How does an antibody grip a surface where oily rings and charged groups lie side by side? That was the problem posed by this site on a YHS domain protein from Marinomonas, which mixes tryptophan, phenylalanine and tyrosine with aspartate, glutamate and lysine. Covering a ring generally pays, whereas taking water away from a charge costs energy unless a partner is supplied.

The target had this sequence: MLFVLTLVFTAGVNAKKLNLDKDQLALEGYDPVSYFSEEPMKGYPALQIRHNQVLYYFENEENRLAFSENPEKYVPAYGGWCAWAMLDGDKVEVDPLSYKIINGKNHLYYNGFWGDTLAKWNKKAGKDGEQSLIDVADKEWAEID

The binder, an antibody Fv, began as follows: VH: QVQLQESGPGLVKPSETLSLTCTVSGFSISDAILHWVRQAPGKGLEWLGVILDAGRTHYNTPFTSRLTISVDTSKNQFSLKLSSVTAADTAVYYCARELFMSFRHWGQGTLVTVSS VL: EIVLTQSPDFQSVTPKEKVTITCRASQSVGYDLHWYQQKPDQSPKLLIKHVSKLYSGIPSRFSGSGSGTDFTLTINSLEAEDAATYYCQQINSKTVTFGQGTKLEIK

The two are predicted to dock like this:
């Protein structure tokens, strides 16, 4: 038991580098619950929760409570890394306003000088089926450390 | 399946315009991020510029006044024009396709010599 | 603006030995650092993307590590076909730069 679970080699899932700032803040301070309503909203530092060492801000107390009751519903897919880049197992920064809710999970996308990856995702999803992209990205995320 | 092929004159006179074409296949050129890179004989790689989605271009600073990159989607081609060339522009010129900040596919390269 | 400096410029190597090539950036590039292999009279070939992720079809004897400004390419058991010039590359800003290259030759 101890030899297997304490081996550094099994820590990859629990030691994955997440898309956080220097203060361990997720989503650049956007409210993780707000993505599941009308639009993503910037959270306030005064309304926060730390979950599994990750800091989240909330726009209002109702959202903070909702997160506390079911955090895993609102935690972004792939540690908050770009879902388009995750098709190749790459950790790429995101625009917190570039997102898509897929299978009840928040997926984030790079959008910047080098392109709009949500648009590329939607085009490929139309050709290959969105679930096939999710299956590939999920597998890559599970294998990445 | 993905292919890039450079073509154009191998010899260009000083002060004239170097003109190259990269013909592509195996991907949609209209969605692609495409770069030009050159390598002087015996030297390292030098990035020239990029054409992105929607035809946006960005050029390496030393080339901003001389370089034009364009795309012709009907021919599956993108091209490079470098004006006012000198012997310093003698190099192998490569076209390359970028996916996620890495150059995944490269053409074979074409040598252009600038000489009287 | 970001300068990548590789070390060494040249190394004569023996098959089966471990080879280490370094790349130092003049400012942080985060994880936007990639490695290319160029054999004589060939175009460059992507070897490692985003510091440490082997590109499809690349042998597992190649590995990459580092972050920020200091990066390393390692060949754990050199083979004769690994004689080539190796380039690091960054694309962190709106410009692309390459290191000056490291040439490996077989003794």
């Amino acid at each position: 038991m101890l030899f297997v679970l304490t081996l550094v080699f099994t820590a990859g899932v629990n030691a994955k580098k997440l898309n956080l700032d220097k203060d361990q803040l997720a989503l650049e301070g956007y409210d993780p619950v707000s993505y599941f309503s009308e639009e993503p909203m910037k959270g306030y530092p005064a309304l926060q929760i730390r979950h599994n060492q990750v800091l989240y801000y909330f726009e209002n107390e109702e959202n903070r409570l909702a997160f506390s009751e079911n955090p895993e519903k609102y935690v972004p897919a792939y540690g908050g890394w770009c879902a388009w880049a995750m098709l190749d197992g790459d950790k790429v920064e995101v625009d917190p306003l570039s997102y898509k809710i897929i299978n009840g999970k928040n997926h984030l996308y790079y959008n910047g000088f080098w392109g709009d990856t949500l648009a590329k995702w939607n085009k490929k999803a139309g050709k290959d089926g969105e679930q096939s992209l999710i299956d590939v990205a999920d597998k890559e995320w599970a294998e990445i450390d | 399946q993905v292919q890039l092929q450079e073509s154009g004159p191998g010899l260009v006179k000083p002060s004239e315009t170097l003109s190259l074409t990269c013909t592509v296949s195996g991907f949609s050129i209209s969605d692609a991020i495409l770069h030009w890179v050159r390598q002087a004989p015996g030297k390292g790689l030098e990035w020239l510029g990029v054409i992105l989605d929607a035809g946006r271009t960005h050029y390496n600073t030393p080339f901003t006044s001389r370089l034009t990159i364009s795309v012709d989607t009907s021919k599956n081609q993108f091209s490079l024009k470098l004006s006012s060339v000198t012997a310093a522009d003698t190099a192998v010129y490569y076209c390359a396709r970028e996916l996620f900040m890495s150059f995944r596919h490269w053409g074979q390269g074409t040598l252009v010599t600038v000489s009287s | 603006e970001i300068v990548l400096t590789q070390s060494p410029d040249f190394q004569s190597v023996t098959p089966k030995e471990k080879v280490t090539i370094t790349c130092r950036a003049s400012q942080s590039v985060g994880y936007d650092l990639h490695w290319y292999q160029q054999k004589p009279d060939q175009s460059p070939k992507l070897l490692i993307k985003h510091v440490s992720k082997l590109y499809s079809g690349i042998p597992s004897r190649f590995s990459g590590s580092g972050s920020g400004t200091d990066f390393t390419l390692t060949i754990n058991s050199l083979e004769a076909e690994d004689a080539a010039t190796y380039y690091c590359q960054q694309i962190n800003s709106k410009t692309v730069t390459f290191g000056q290259g490291t040439k490996l030759e077989i003794k």

Every structure and binding effect here, however plausible, was computed rather than measured. Numbering runs sequentially along each chain instead of following an antibody scheme, and binder residues are labelled heavy or light.

In the starting model, heavy I33, H35, V50 and L52 joined light I91 around target W114, while heavy L52, heavy H58 and light K94 lay against target F113. Heavy R104 and light K49 and K53 faced the target's acidic D88, D90 and E140. Each candidate was built from, and compared with, the best design up to that point, which we will call the parent sequence.

We begin in the framework, with light K49->H. Predicted engagement of the target waned, and the replacement was dropped. The lysine had rested against target D90, formed a salt bridge with it and donated a hydrogen bond to the backbone of target D88. The histidine could not be placed with confidence, so its contacts were uncertain. Being shorter and mostly neutral, it probably made a poor substitute beside two carboxylates.

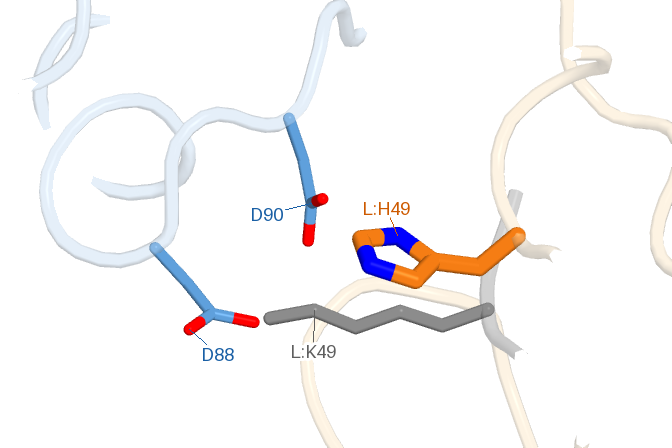
Light K49->H is shown with the old side chain in gray, the new one in orange, and target D88 and D90 in blue. Each close-up shows one of several predicted models, with close polar atoms joined by dashes; the discussion ignores those that don't recur across predictions.

Judged against the parent sequence, heavy H35->F conferred essentially no change in predicted binding and was not kept. Histidine and phenylalanine both lay against target W114, and heavy M101 picked up a contact with that tryptophan too. Either ring apparently served about equally well here.

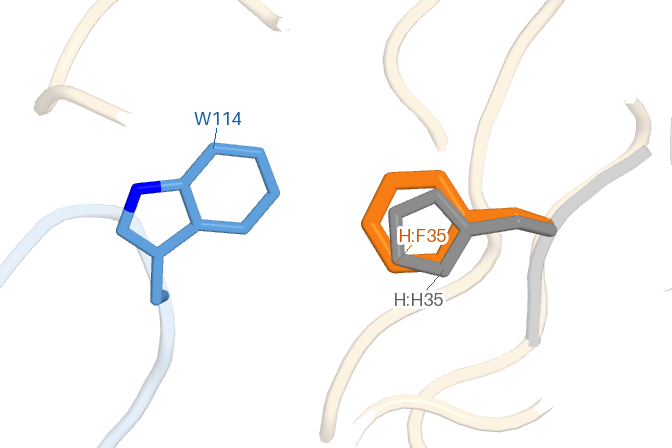
Heavy H35->F appears beside target W114.

The next candidate carried heavy E98->M. Computed affinity for the target improved greatly, and this became the parent sequence. The glutamate, in CDR-H3, had only grazed target W114, whereas methionine packed against it. A flexible, uncharged side chain suits an indole ring, and it plausibly also spared the cost of holding a carboxylate in oily surroundings.

The effects spread. Heavy V50, F100 and M101 gained contacts with target F113, L87 and W114, respectively. Meanwhile, heavy R104 lost its salt bridge to target D90, and light Y31 and K49 lost their hydrogen bonds to target K17 and D88. The nonpolar gains seem to have outweighed those polar losses.

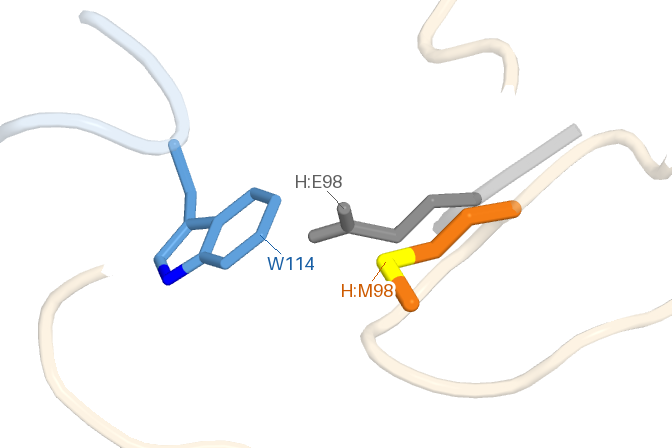
Heavy E98->M is drawn with target W114.

According to the prediction, heavy M101->F/light D32->F/light I91->T made the binder better at holding the target, and all three replacements were carried forward. In CDR-H3, heavy F101 kept the methionine's contact with target W114 and also reached V92 and Y110. In CDR-L1, light D32 had sat near the like charge of target D90; phenylalanine removed that charge and settled against target V92, E93 and Y110. In CDR-L3, light T91 exchanged packing against target W114 for a backbone hydrogen bond with it.

Light K49 also recovered its hydrogen bond to target D88, although some contacts disappeared, including that of heavy L52 with target F113. Broader aromatic packing and relief of repulsion were both reasonable explanations, but no single replacement could be given the credit.

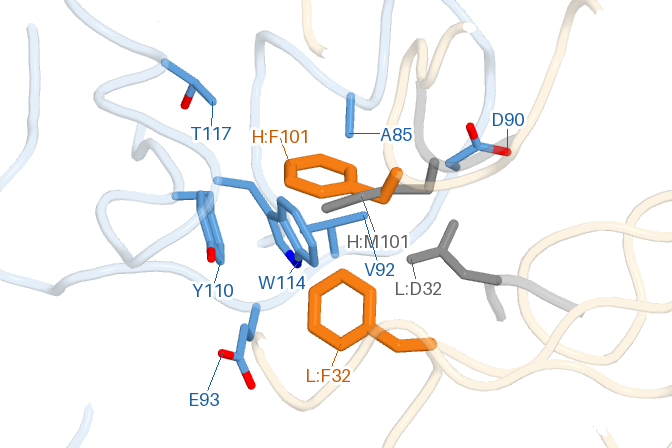
Heavy M101->F/light D32->F is shown among target A85, D90, V92, E93, Y110, W114 and T117.

The binder bearing light Y31->L/light N92->K was predicted to engage the target more tightly than the parent sequence did, and it took over that role. In CDR-L1, leucine preserved the tyrosine's contact with target W81 and added one with target K91. In CDR-L3, an asparagine without a lasting partner gave way to a lysine that formed a salt bridge with target E93. Heavy L52 returned to target F113, while heavy F100 let go of target L87. The gain could have come from the new charge pair, the leucine's fit or both.

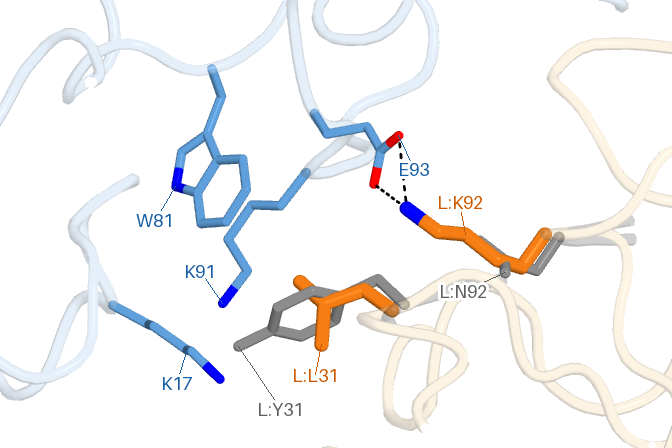
Light Y31->L/light N92->K appears with target K17, W81, K91 and E93.

With heavy V50->W/heavy R56->S/light S93->I, modelled engagement weakened, so the parent sequence stood. In CDR-H2, the valine had touched both target F113 and W114, but tryptophan kept only W114. Serine gave up the arginine's hydrogen bond to the backbone of target F113, and light I93, in CDR-L3, merely brushed the two aromatic residues. Heavy L52 and H58 also lost their hold on target F113. Perhaps the bulky tryptophan disturbed the packing around that ring, though it was never tested alone.

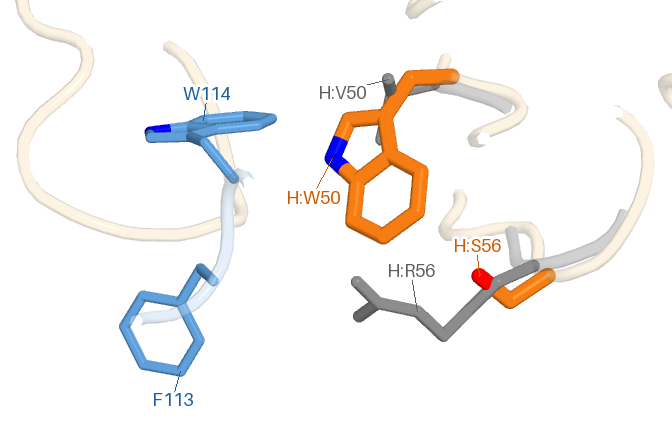
Heavy V50->W/heavy R56->S is drawn beside target F113 and W114.

Relative to the parent sequence, heavy R56->G/light K94->S brought no clear change in computed binding and was set aside. Glycine also surrendered the hydrogen bond to target F113, while serine in CDR-L3 still touched that residue, as the lysine had. Heavy D53 gained a salt bridge with target K120. Either the hydrogen bond was worth little, or the other changes made up for it.

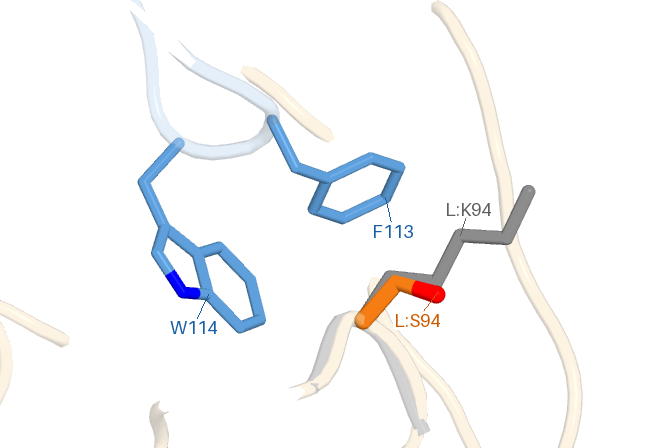
Light K94->S is shown with target F113 and W114.

Then came heavy H58->K, in CDR-H2. Predicted affinity held roughly steady, and the histidine stayed. Lysine took over the contact with target F113, presumably through its hydrocarbon stem, while heavy V50 slipped off that residue. This position did not appear to require a ring.

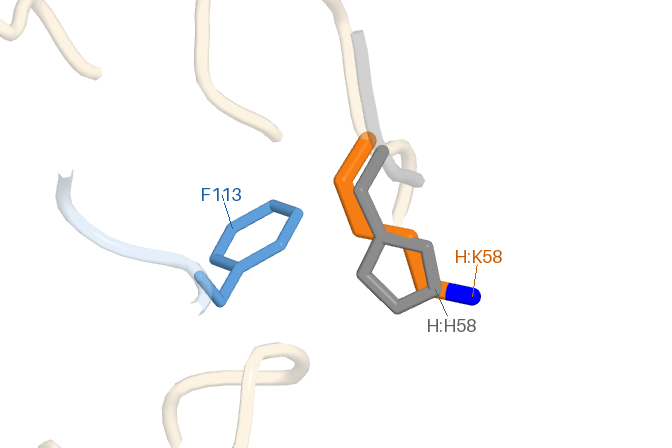
Heavy H58->K appears next to target F113.

By the calculation, heavy R56->E/light F32->M left the binder about as good at holding the target as before, and neither was adopted. Glutamate made only glancing contact with target F113. Methionine retained target Y110 but lost the phenylalanine's contacts with V92 and E93. Elsewhere, heavy D53 paired with target K120 and heavy F100 reached target L87, which may have compensated. Like phenylalanine, methionine also avoided placing a negative charge near target D90.

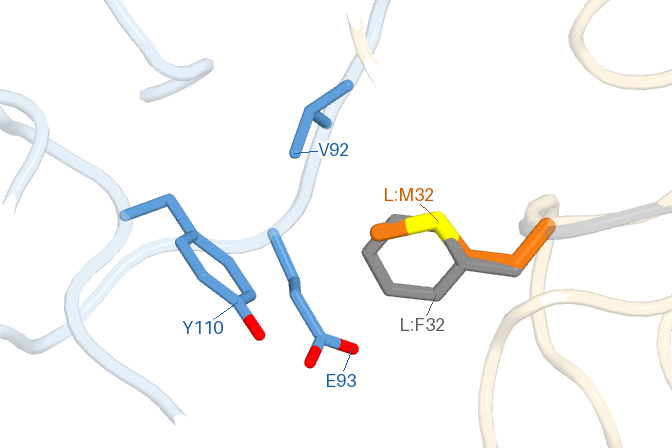
Light F32->M is drawn with target V92, E93 and Y110.

The candidate bearing heavy R56->E/heavy H58->N was expected to bind about as tightly as the parent sequence, which was retained. Both new side chains only skimmed target F113, so a hydrogen bond and a packing contact went together, while the bridge from heavy D53 to target K120 appeared again. These two CDR-H2 positions seemed more forgiving than their contacts would have suggested.

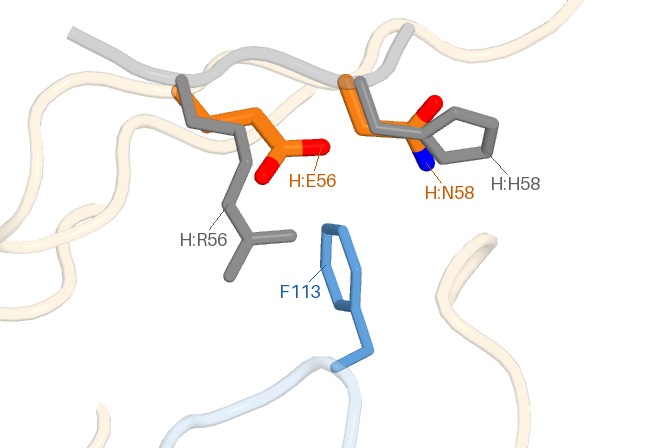
Heavy R56->E/heavy H58->N is shown around target F113.

Predicted engagement by the light K92->Y/light K94->S/light T95->I variant persisted almost unchanged, and these CDR-L3 replacements went no further. Tyrosine forfeited the salt bridge with target E93, serine stayed against target F113, and isoleucine, like the threonine before it, found no stable partner. Heavy V50 lost its contact with target F113. The contacts did not explain why these losses were tolerated, but the result cautioned against crediting the earlier gain to light K92 alone.

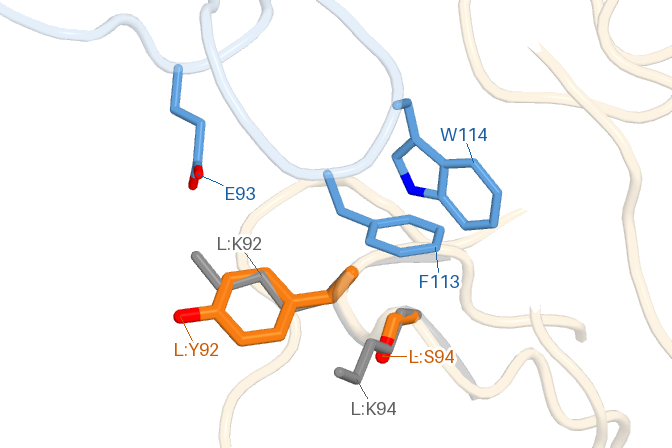
Light K92->Y/light K94->S appears with target E93, F113 and W114.

Compared with the parent sequence, heavy R104->S made little difference to modelled binding, so the arginine remained. Its salt bridge from CDR-H3 to target D88 vanished in the candidate, as did the hydrogen bond from light K49 to that residue, while light H50 gained a contact with target V92. A salt bridge can yield little more than the cost of stripping water from its charges, and that may have applied here.

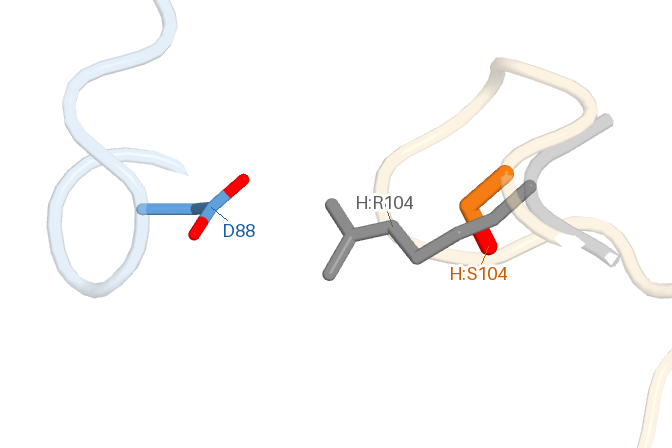
Heavy R104->S is drawn beside target D88.

Another candidate combined heavy I29->V/heavy F100->R/heavy R104->P. Predicted affinity worsened, and it was discarded. The CDR-H1 position made no lasting target contact with either side chain. In CDR-H3, heavy R100 kept the phenylalanine's contacts with target W84, A85 and D88, and added packing with L87, a hydrogen bond to the W84 backbone and a salt bridge with D88.

Proline, however, removed the existing bridge to target D88, light K49 lost its hydrogen bond there, and heavy V50 and R56 lost their interactions with target F113. Partly burying an arginine may have been costly, or proline may have strained the loop. Either way, more contacts at one position did not guarantee a better design.

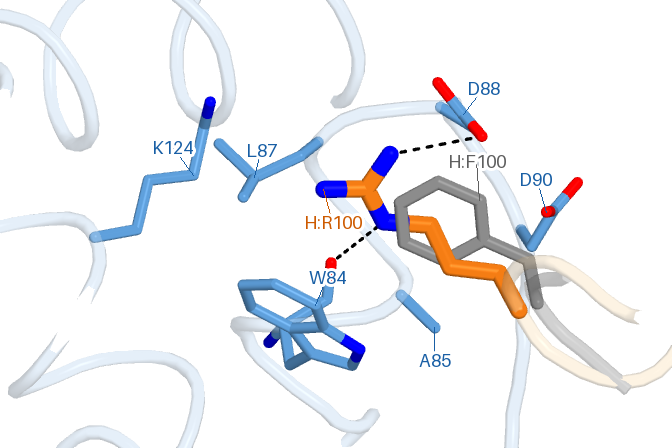
Heavy F100->R is shown among target W84, A85, L87, D88, D90 and K124.

In the prediction, heavy D53->E/heavy R56->G/heavy R104->P made the binder neither clearly better nor worse at holding the target, and the parent sequence stayed. The longer acid in CDR-H2 reached target K120, where the aspartate had lacked a steady contact. Against that, the hydrogen bond to target F113 was lost, along with the heavy R104 bridge and light K49 hydrogen bond to target D88. Proline was tolerated in this company, which cast suspicion on heavy R100 in the previous candidate without proving the case.

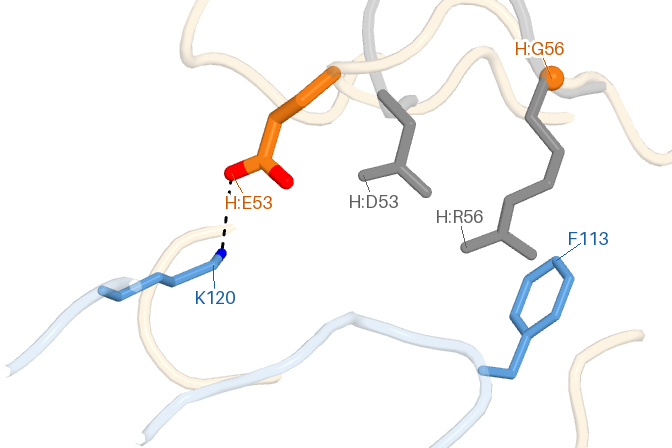
Heavy D53->E/heavy R56->G appears with target F113 and K120.

The binder bearing heavy L99->Q/light K94->S was computed to engage the target about as tightly as the parent sequence did, and it was not taken forward. Neither leucine nor glutamine at this CDR-H3 position made a persistent target contact. Light S94 once more touched target F113, although heavy V50 no longer did, suggesting again that the lysine's length and charge were dispensable.

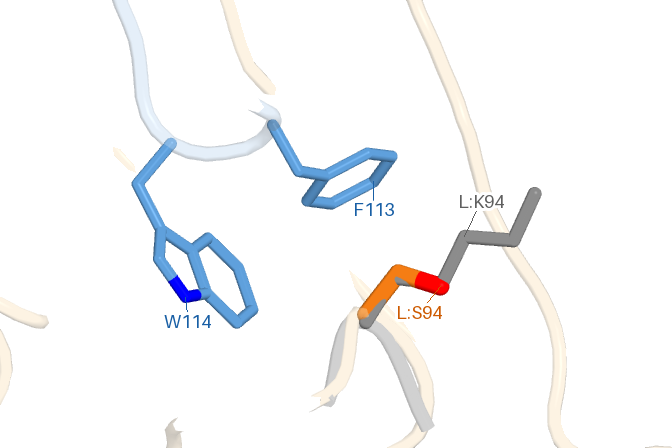
Light K94->S is drawn alongside target F113 and W114.

The best design overall therefore carried heavy E98->M/heavy M101->F/light Y31->L/light D32->F/light I91->T/light N92->K. It was predicted to bind far better than the starting antibody, and its interface was modelled with confidence.

Its sequence was: VH: QVQLQESGPGLVKPSETLSLTCTVSGFSISDAILHWVRQAPGKGLEWLGVILDAGRTHYNTPFTSRLTISVDTSKNQFSLKLSSVTAADTAVYYCARMLFFSFRHWGQGTLVTVSS VL: EIVLTQSPDFQSVTPKEKVTITCRASQSVGLFLHWYQQKPDQSPKLLIKHVSKLYSGIPSRFSGSGSGTDFTLTINSLEAEDAATYYCQQTKSKTVTFGQGTKLEIK

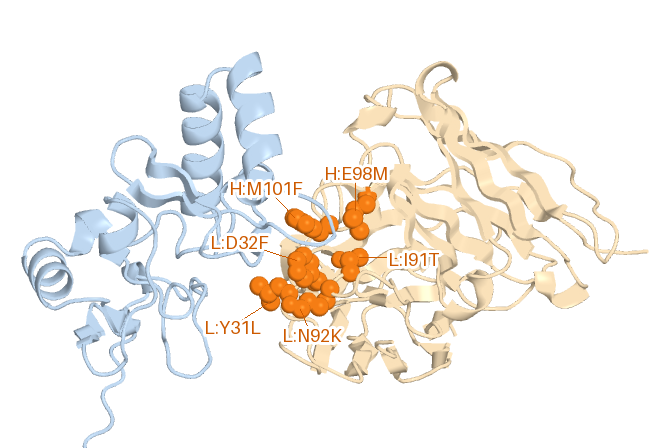
The whole final complex is shown with the target in pale blue, the binder in pale orange and the side chains that differ from the start as orange spheres.

So what did this target want from a binder? Above all, the predictions favored nonpolar packing around target W114, with methionine in place of glutamate at heavy 98 as the clearest case. They favored extending that cover toward target V92 and Y110, through a combination of phenylalanine at heavy 101, a hydrophobic side chain at light 32 and threonine at light 91. Leucine at light 31 and lysine at light 92 were favored as a pair, and lysine at light 49 was worth keeping beside target D88 and D90.

The predictions left latitude at heavy 56, 58 and 104 and at light 94. They argued against histidine at light 49 and, less directly, against an acid at light 32, great bulk at heavy 50 or arginine in place of the ring at heavy 100. The favored binder met the target's aromatic residues with well-fitted, largely nonpolar side chains and kept a lysine within reach of its aspartates.